Designing a minibinder against a Natronococcus transcriptional regulator

The site on this Natronococcus transcriptional regulator poses a problem of mixed chemistry. Its helices present nonpolar side chains next to charged ones, and the adjoining loop offers exposed backbone groups. A binder must cover the oily surface without stranding polar atoms away from water. Every structure here is computed, and every conclusion about binding is a prediction rather than a measurement.

Target sequence: MIDNRTDLSGSLSADEAFELLSDGNRRELLLALLDRDLRVGTDPQLSVDTIVESGNRESELCLYHAHLPKLESVAVIDWQRERDEIRTGRRFDELRPLLELLRDHPDAVPGEFS

Starting binder sequence: SEEEAEELEEAAEEVLELAEEAAEALESGASEEEKERKKKRLRKKSFYYFLRYLIFASENDPGSEEAKRVSETMKIVKRRYMAVMRR

A model of the two together, with the target as the first chain:
């Protein structure tokens, strides 16, 4: 069982974290954001267009209409609509241990439609 | 813990059942929409299972009896998952 860390008033439950990570596109977005956050002292911002590979319009539409609103609603990301960019939200660190685990074990979770 | 291992075994059984359902849809000539729906559900539940497995493996002694049992089950689930999703 995942150990929700310590913030009773703002903590994601294990079920909530798994749900957020269960979609391959949401997972790849969050892993990309993690990578930006770890690389440099730069503001960890990610242009939404860099996440969606060209030629898959349905995936792009789902990102804008379902995934980004879902992640924003739980404060895992901050979606800056004017620049169409995302950055880590106030609760991003609640997912960080799971994201690091996934990054460190890419073969353990089959990514057929990552 | 032994309780965590038992929960993981239950999750593995659910995934194997979903893999069987998806395989039957692939063999029976179900609509492409039904096949994709079965695969999507399998993928989601399999992800939950594999993530719980990773957490378990990171928190437990890999030499313990429960960890060995869970690891063997994970290998079976992964092989079945891949066989279905490759189709």
């Amino acid at each position: 069982m995942i150990d929700n860390r310590t913030d009773l008033s703002g903590s994601l439950s294990a079920d909530e974290a798994f749900e957020l990570l269960s979609d391959g596109n949401r997972r790849e977005l969050l892993l990309a954001l993690l990578d930006r956050d770890l690389r440099v002292g730069t503001d960890p911002q990610l242009s939404v267009d860099t996440i969606v590979e060209s030629g898959n319009r349905e995936s792009e539409l789902c990102l804008y209409h379902a995934h980004l609103p879902k992640l924003e609603s739980v404060a895992v990301i901050d979606w800056q609509r004017e620049r169409d960019e995302i950055r880590t939200g106030r609760r991003f660190d609640e997912l960080r241990p799971l994201l690091e685990l996934l990054r460190d074990h890419p073969d353990a979770v089959p990514g057929e439609f990552s | 813990s032994e309780e965590e291992a038992e929960e993981l075994e239950e999750a593995a059984e659910e995934v194997l059942e979903l893999a069987e359902e998806a395989a039957e849809a692939l063999e029976s000539g179900a609509s492409e929409e039904e096949k994709e729906r079965k695969k999507k559900r399998l993928r989601k539940k399999s992800f939950y299972y594999f993530l719980r497995y990773l957490i378990f493996a990171s928190e437990n002694d890999p030499g313990s009896e429960e960890a060995k049992r869970v690891s063997e089950t994970m290998k079976i689930v992964k092989r079945r998952y891949m066989a279905v999703m490759r189709r």

Each round mutates the template, the best design so far, and is judged against it. Mutated residues belong to the binder, and the partners they touch belong to the target.

Round 1 tests Arg52Ile/Ser58Met in the binder's second helix, where Arg52 rests on target Phe18 and Ser58 grazes Leu101. Predicted affinity is essentially unchanged, and the template stays. Met58 packs against Leu101, but Ile52 finds no steady partner, and the pose shifts, costing binder Tyr48 its hydrogen bond to Glu19. Gains and losses may cancel.

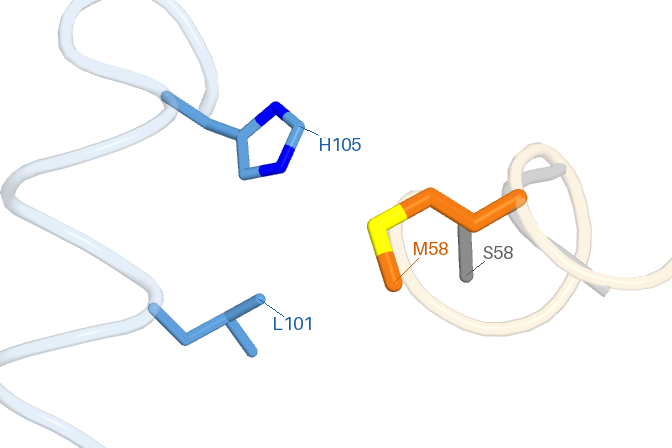
Ser58Met near target Leu101 and His105, with the old binder overlaid on the new pose; old side chains are gray, new ones orange and target residues blue. Dashes in these pictures mark polar contacts in a single prediction; the description keeps to bonds found in a majority of the models.

Round 2 introduces Phe50Met/Met82Leu. Phe50 lies against Val109 and Pro110 in the target loop, and Met82, on the third helix, also meets Pro110. The variant comes out level in the prediction and is not kept. Met50 trades Val109 for Ala108 while retaining Pro110, which Leu82 only brushes. A flexible nonpolar chain apparently substitutes adequately for the ring.

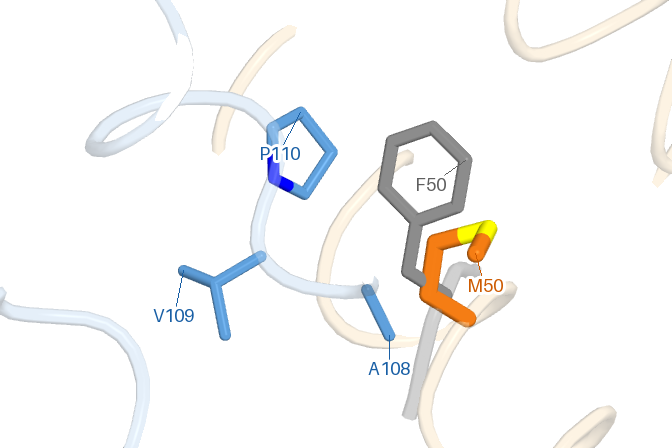
Phe50Met beside target Ala108, Val109 and Pro110.

In round 3, Lys44Arg/Glu59Leu alters a lysine that forms a salt bridge with Glu19 and a glutamate with no steady partner. The pair is expected to reduce affinity. Neither new residue holds a contact, so losing the bridge is the likely cost, even though arginine preserves the charge.

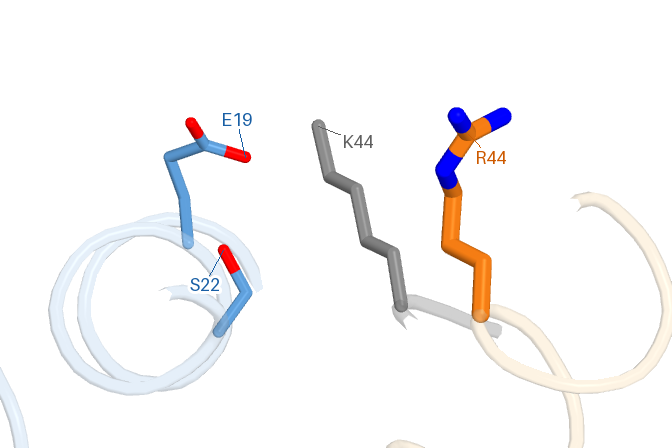
Lys44Arg near target Glu19 and Ser22.

Round 4 applies Leu51Phe/Leu54Tyr. Leu51 sits against Phe18, Leu98 and Leu102, and Leu54 against Leu101, His105 and Ala108. The variant falls far behind in the prediction. No reliable binding arrangement emerges, perhaps because these enclosed positions cannot take both rings together.

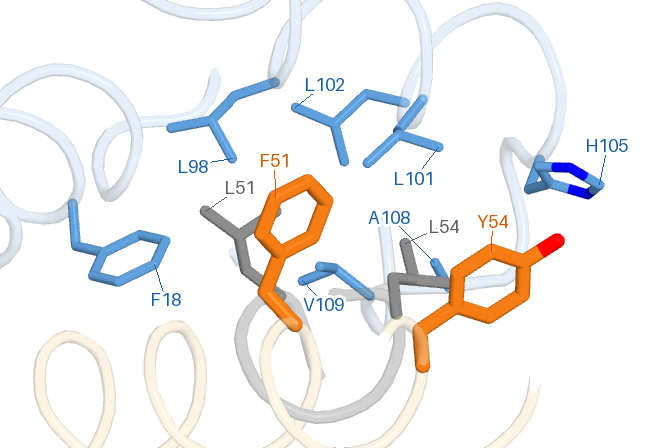
Leu51Phe/Leu54Tyr among target Phe18, Leu98, Leu101, Leu102 and His105.

Phe50Trp/Leu54Lys, in round 5, changes the ring on Val109 and Pro110 along with the leucine on Leu101, His105 and Ala108. A much weaker binder is expected. The complex cannot be modelled with confidence; a charge against nonpolar surface and a bulkier ring are both plausible causes.

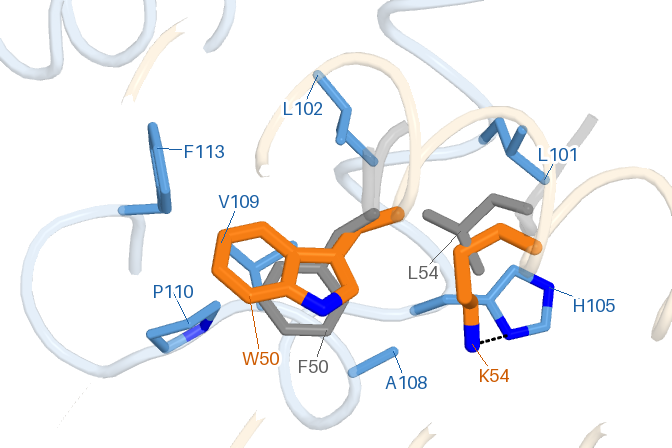
Phe50Trp/Leu54Lys near target Leu101, His105, Val109 and Pro110.

Round 6 examines Phe47Leu/Lys78Met. Phe47 spans Leu21, Ser22, Arg27, Leu102 and Val109, while Lys78 hydrogen-bonds to the Asp107 backbone and leans on Pro110. The modelled interface deteriorates sharply, leaving the binder's placement uncertain. Leucine probably fills less of the ring's space, and methionine cannot supply lysine's hydrogen bond.

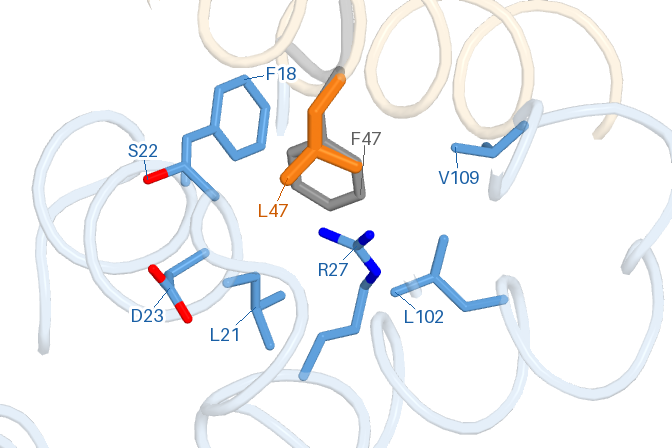
Phe47Leu overlaid on the template pose, near target Leu21, Ser22, Arg27 and Val109.

Round 7 brings Tyr53Ala/Ser58Val. Tyr53 has no lasting target contact, and Ser58 is only just within reach of Leu101. The design is predicted to bind more tightly and becomes the template. Val58 packs on Leu101, Ala53 has no steady partner, and binder Met82 loosens from Pro110. A compact nonpolar group plausibly suits Leu101 better than a hydroxyl, although removing the tyrosine may also contribute.

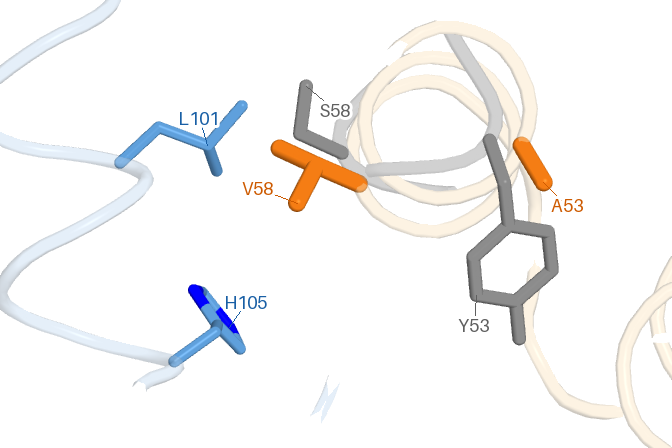
Tyr53Ala/Ser58Val with target Leu101 and His105.

In round 8, Phe50Tyr/Val58Trp replaces the phenylalanine on Val109 and Pro110 and the valine on Leu101. This is expected to reduce affinity greatly. Without a dependable pose the cause is unclear, but tryptophan may be too large, or the added hydroxyl poorly accommodated.

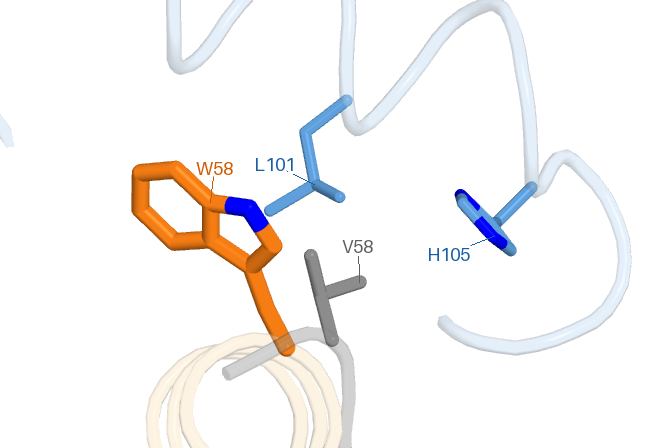
Val58Trp overlaid on the template pose, beside target Leu101 and His105.

Round 9 makes Lys78Arg/Met82Glu. Lys78 engages the Asp107 backbone and Pro110, while Met82 scarcely reaches Pro110. The modelled interface improves, and both mutations enter the template. Arg78 hydrogen-bonds to the backbones of Asp107 and Ala108 while keeping Pro110, and binder Glu82 and Met85 now pack against Phe113. Arginine's branched head can serve neighbouring carbonyls, so the pair probably secures more of the loop.

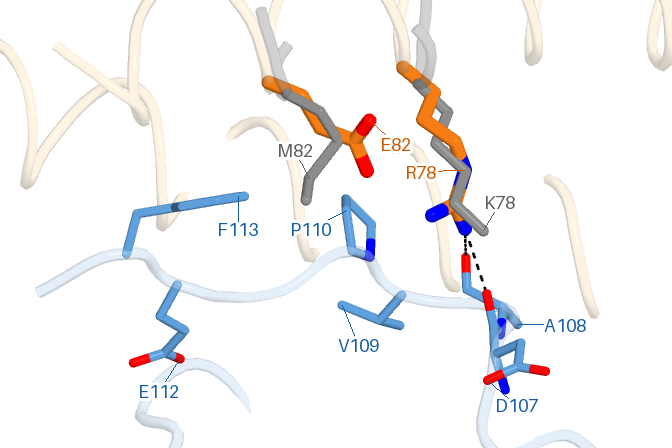
Lys78Arg/Met82Glu along target Asp107, Ala108, Pro110 and Phe113.

Round 10 tries Phe47Gln/Leu54Ile. In this template Phe47 touches Leu21, Ser22, Arg27 and Val109, and Leu54 still meets Leu101, His105 and Ala108. The variant is predicted to bind far more weakly, and no trustworthy pose is found. An amide is probably a poor substitute for the ring, though isoleucine's different branching could also interfere.

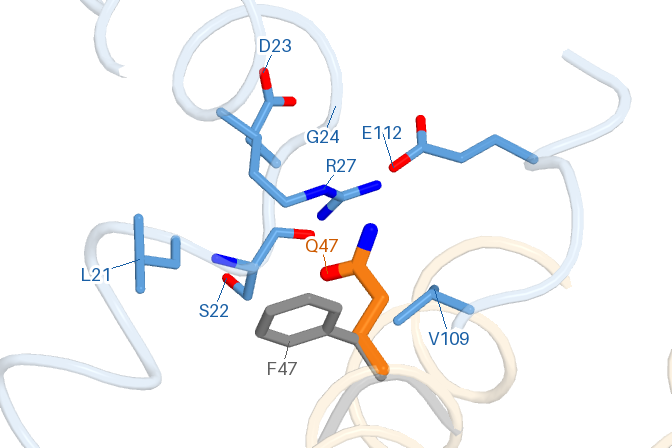
Phe47Gln overlaid on the template pose, near target Leu21, Ser22, Arg27 and Val109.

Leu51Phe/Tyr81Phe follows in round 11. Leu51 contacts Phe18, Leu98 and Leu102; Tyr81 lies on Pro110 and Phe113 and hydrogen-bonds to the Gly111 backbone. The design comes out far behind in the prediction. Phe51 additionally reaches Leu21 and Leu101, but Phe81 loses the hydrogen bond and exchanges Phe113 for Glu112, while binder Glu82 and Met85 also leave Phe113. The weakened hold on the loop, or crowding at position 51, may outweigh the added packing.

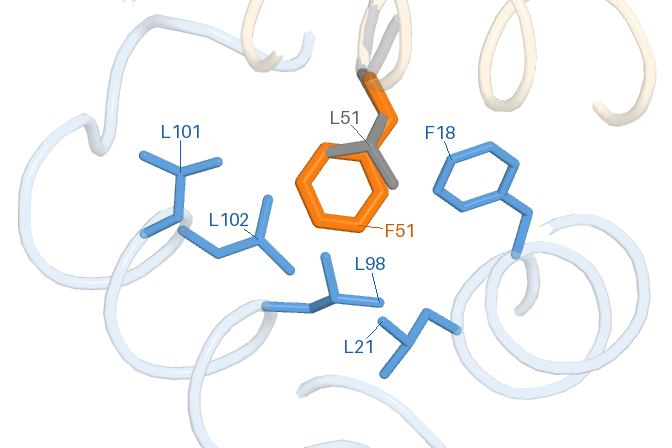
Leu51Phe among target Phe18, Leu21, Leu98, Leu101 and Leu102.

Round 12 pairs Phe47Asn/Arg52Gln, changing the ring on Leu21, Ser22, Arg27 and Val109 and the arginine on Phe18. Expected affinity drops steeply. Gln52 retains Phe18, while Asn47 touches Ser22 and Val109 and hydrogen-bonds to the Ser22 backbone, but misses Leu21 and Arg27. The new bond seemingly cannot repay the lost coverage.

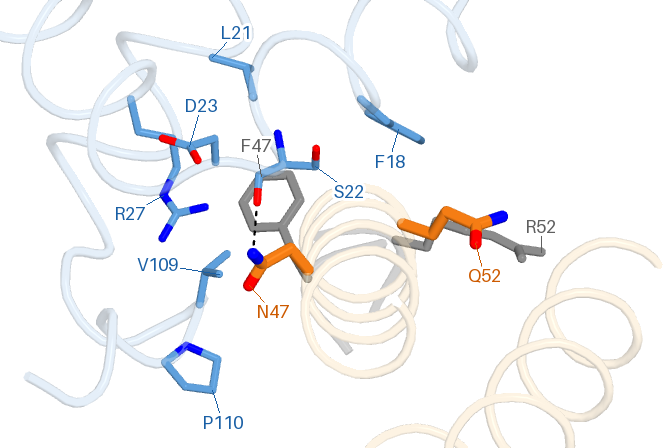
Phe47Asn/Arg52Gln near target Phe18, Leu21, Ser22 and Val109.

In round 13, Phe47Tyr/Arg78Asp alters that same ring and the arginine bonded to the Asp107 and Ala108 backbones. The result is expected to be a much weaker binder, and its position on the target is unresolved. Aspartate cannot donate hydrogen bonds to carbonyls and may repel Asp107, so tyrosine's own effect remains unknown.

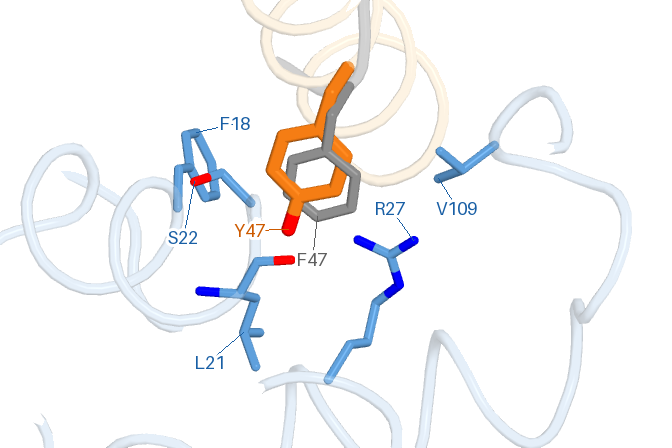
Phe47Tyr near target Leu21, Ser22, Arg27 and Val109.

Round 14 introduces Glu4Gln/Ile55Leu. Glu4, on the first helix, has no steady target partner, whereas Ile55 rests on Phe18. The modelled interface deteriorates. Gln4 remains unengaged, and Leu55 leaves Phe18 for Leu98 and Leu101, suggesting that side-chain shape matters here even when size is conserved.

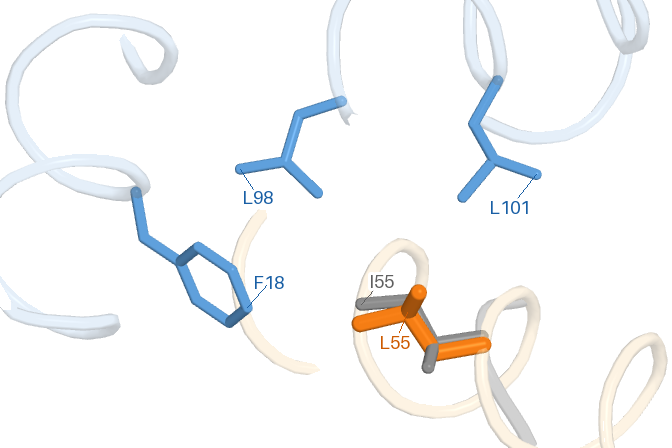
Ile55Leu among target Phe18, Leu98 and Leu101.

Round 15 tests Leu51Met/Arg86Leu, where Leu51 packs against Phe18, Leu98 and Leu102, and Arg86 against Phe113. The pair is expected to reduce affinity substantially. Met51 loses Leu98, although binder Ile55 picks it up. Leu86 holds no contact, and binder Tyr81, Glu82 and Met85 all part from Phe113, so release of the target's tail is a likely contributor.

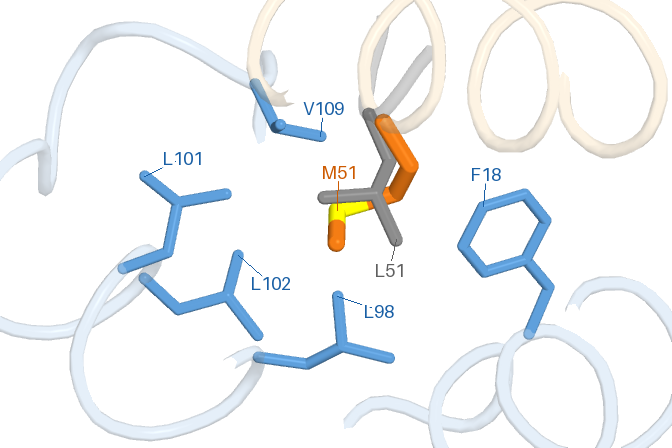
Leu51Met among target Phe18, Leu98 and Leu102.

Round 16 applies Tyr48Lys/Arg78Lys. Tyr48 packs on Phe18 and hydrogen-bonds to Glu19, while Arg78 holds the Asp107 and Ala108 backbones. Much weaker binding is predicted. Lys48 still touches Phe18 and forms a salt bridge with Asp15, but forfeits Glu19, and Lys78 loses Ala108. The new bridge apparently does not replace the ring and the lost hydrogen bonds.

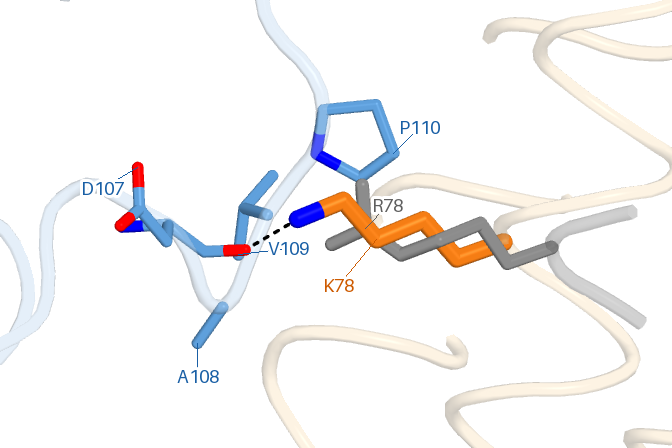
Arg78Lys beside target Asp107, Ala108 and Pro110.

The best design is the round 9 template, carrying Tyr53Ala/Ser58Val/Lys78Arg/Met82Glu. It comes out far ahead of the starting binder in the prediction, with a confidently modelled interface.

Final binder sequence: SEEEAEELEEAAEEVLELAEEAAEALESGASEEEKERKKKRLRKKSFYYFLRALIFAVENDPGSEEAKRVSETMKIVRRRYEAVMRR

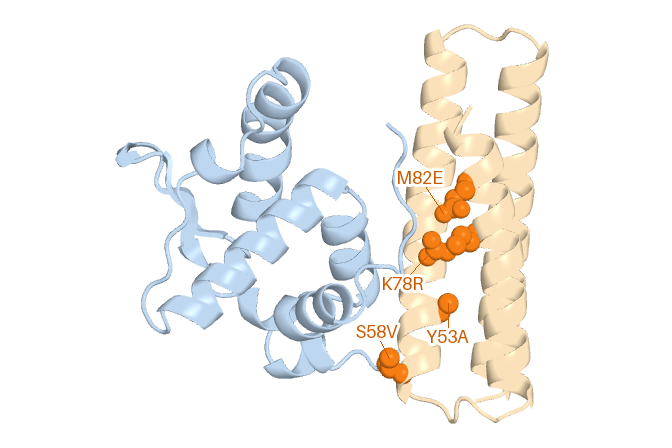
The final complex, with the target pale blue, the binder pale orange and side chains that differ from the start as orange spheres.

The predictions favor a closely fitted nonpolar face on the binder's second helix, though paired mutations leave individual contributions uncertain. Phe47 covers target Leu21 and Val109, Leu51 and Ile55 meet Phe18, and Leu54 and a compact Val58 meet Leu101. Position 50 accepts phenylalanine or methionine against Pro110. At the polar edge, Lys44 and Tyr48 engage Glu19.

On the third helix, the predictions favor hydrogen-bond donors for the target's loop backbone, with Arg78 serving Asp107 and Ala108 and Tyr81 serving Gly111, while Tyr81, Glu82, Met85 and Arg86 surround Phe113. They argue against smaller or polar replacements for Phe47, extra bulk at positions 50, 51, 54 and 58, charge at 54, an acid at 78, and mutations that release Glu19 or Phe113.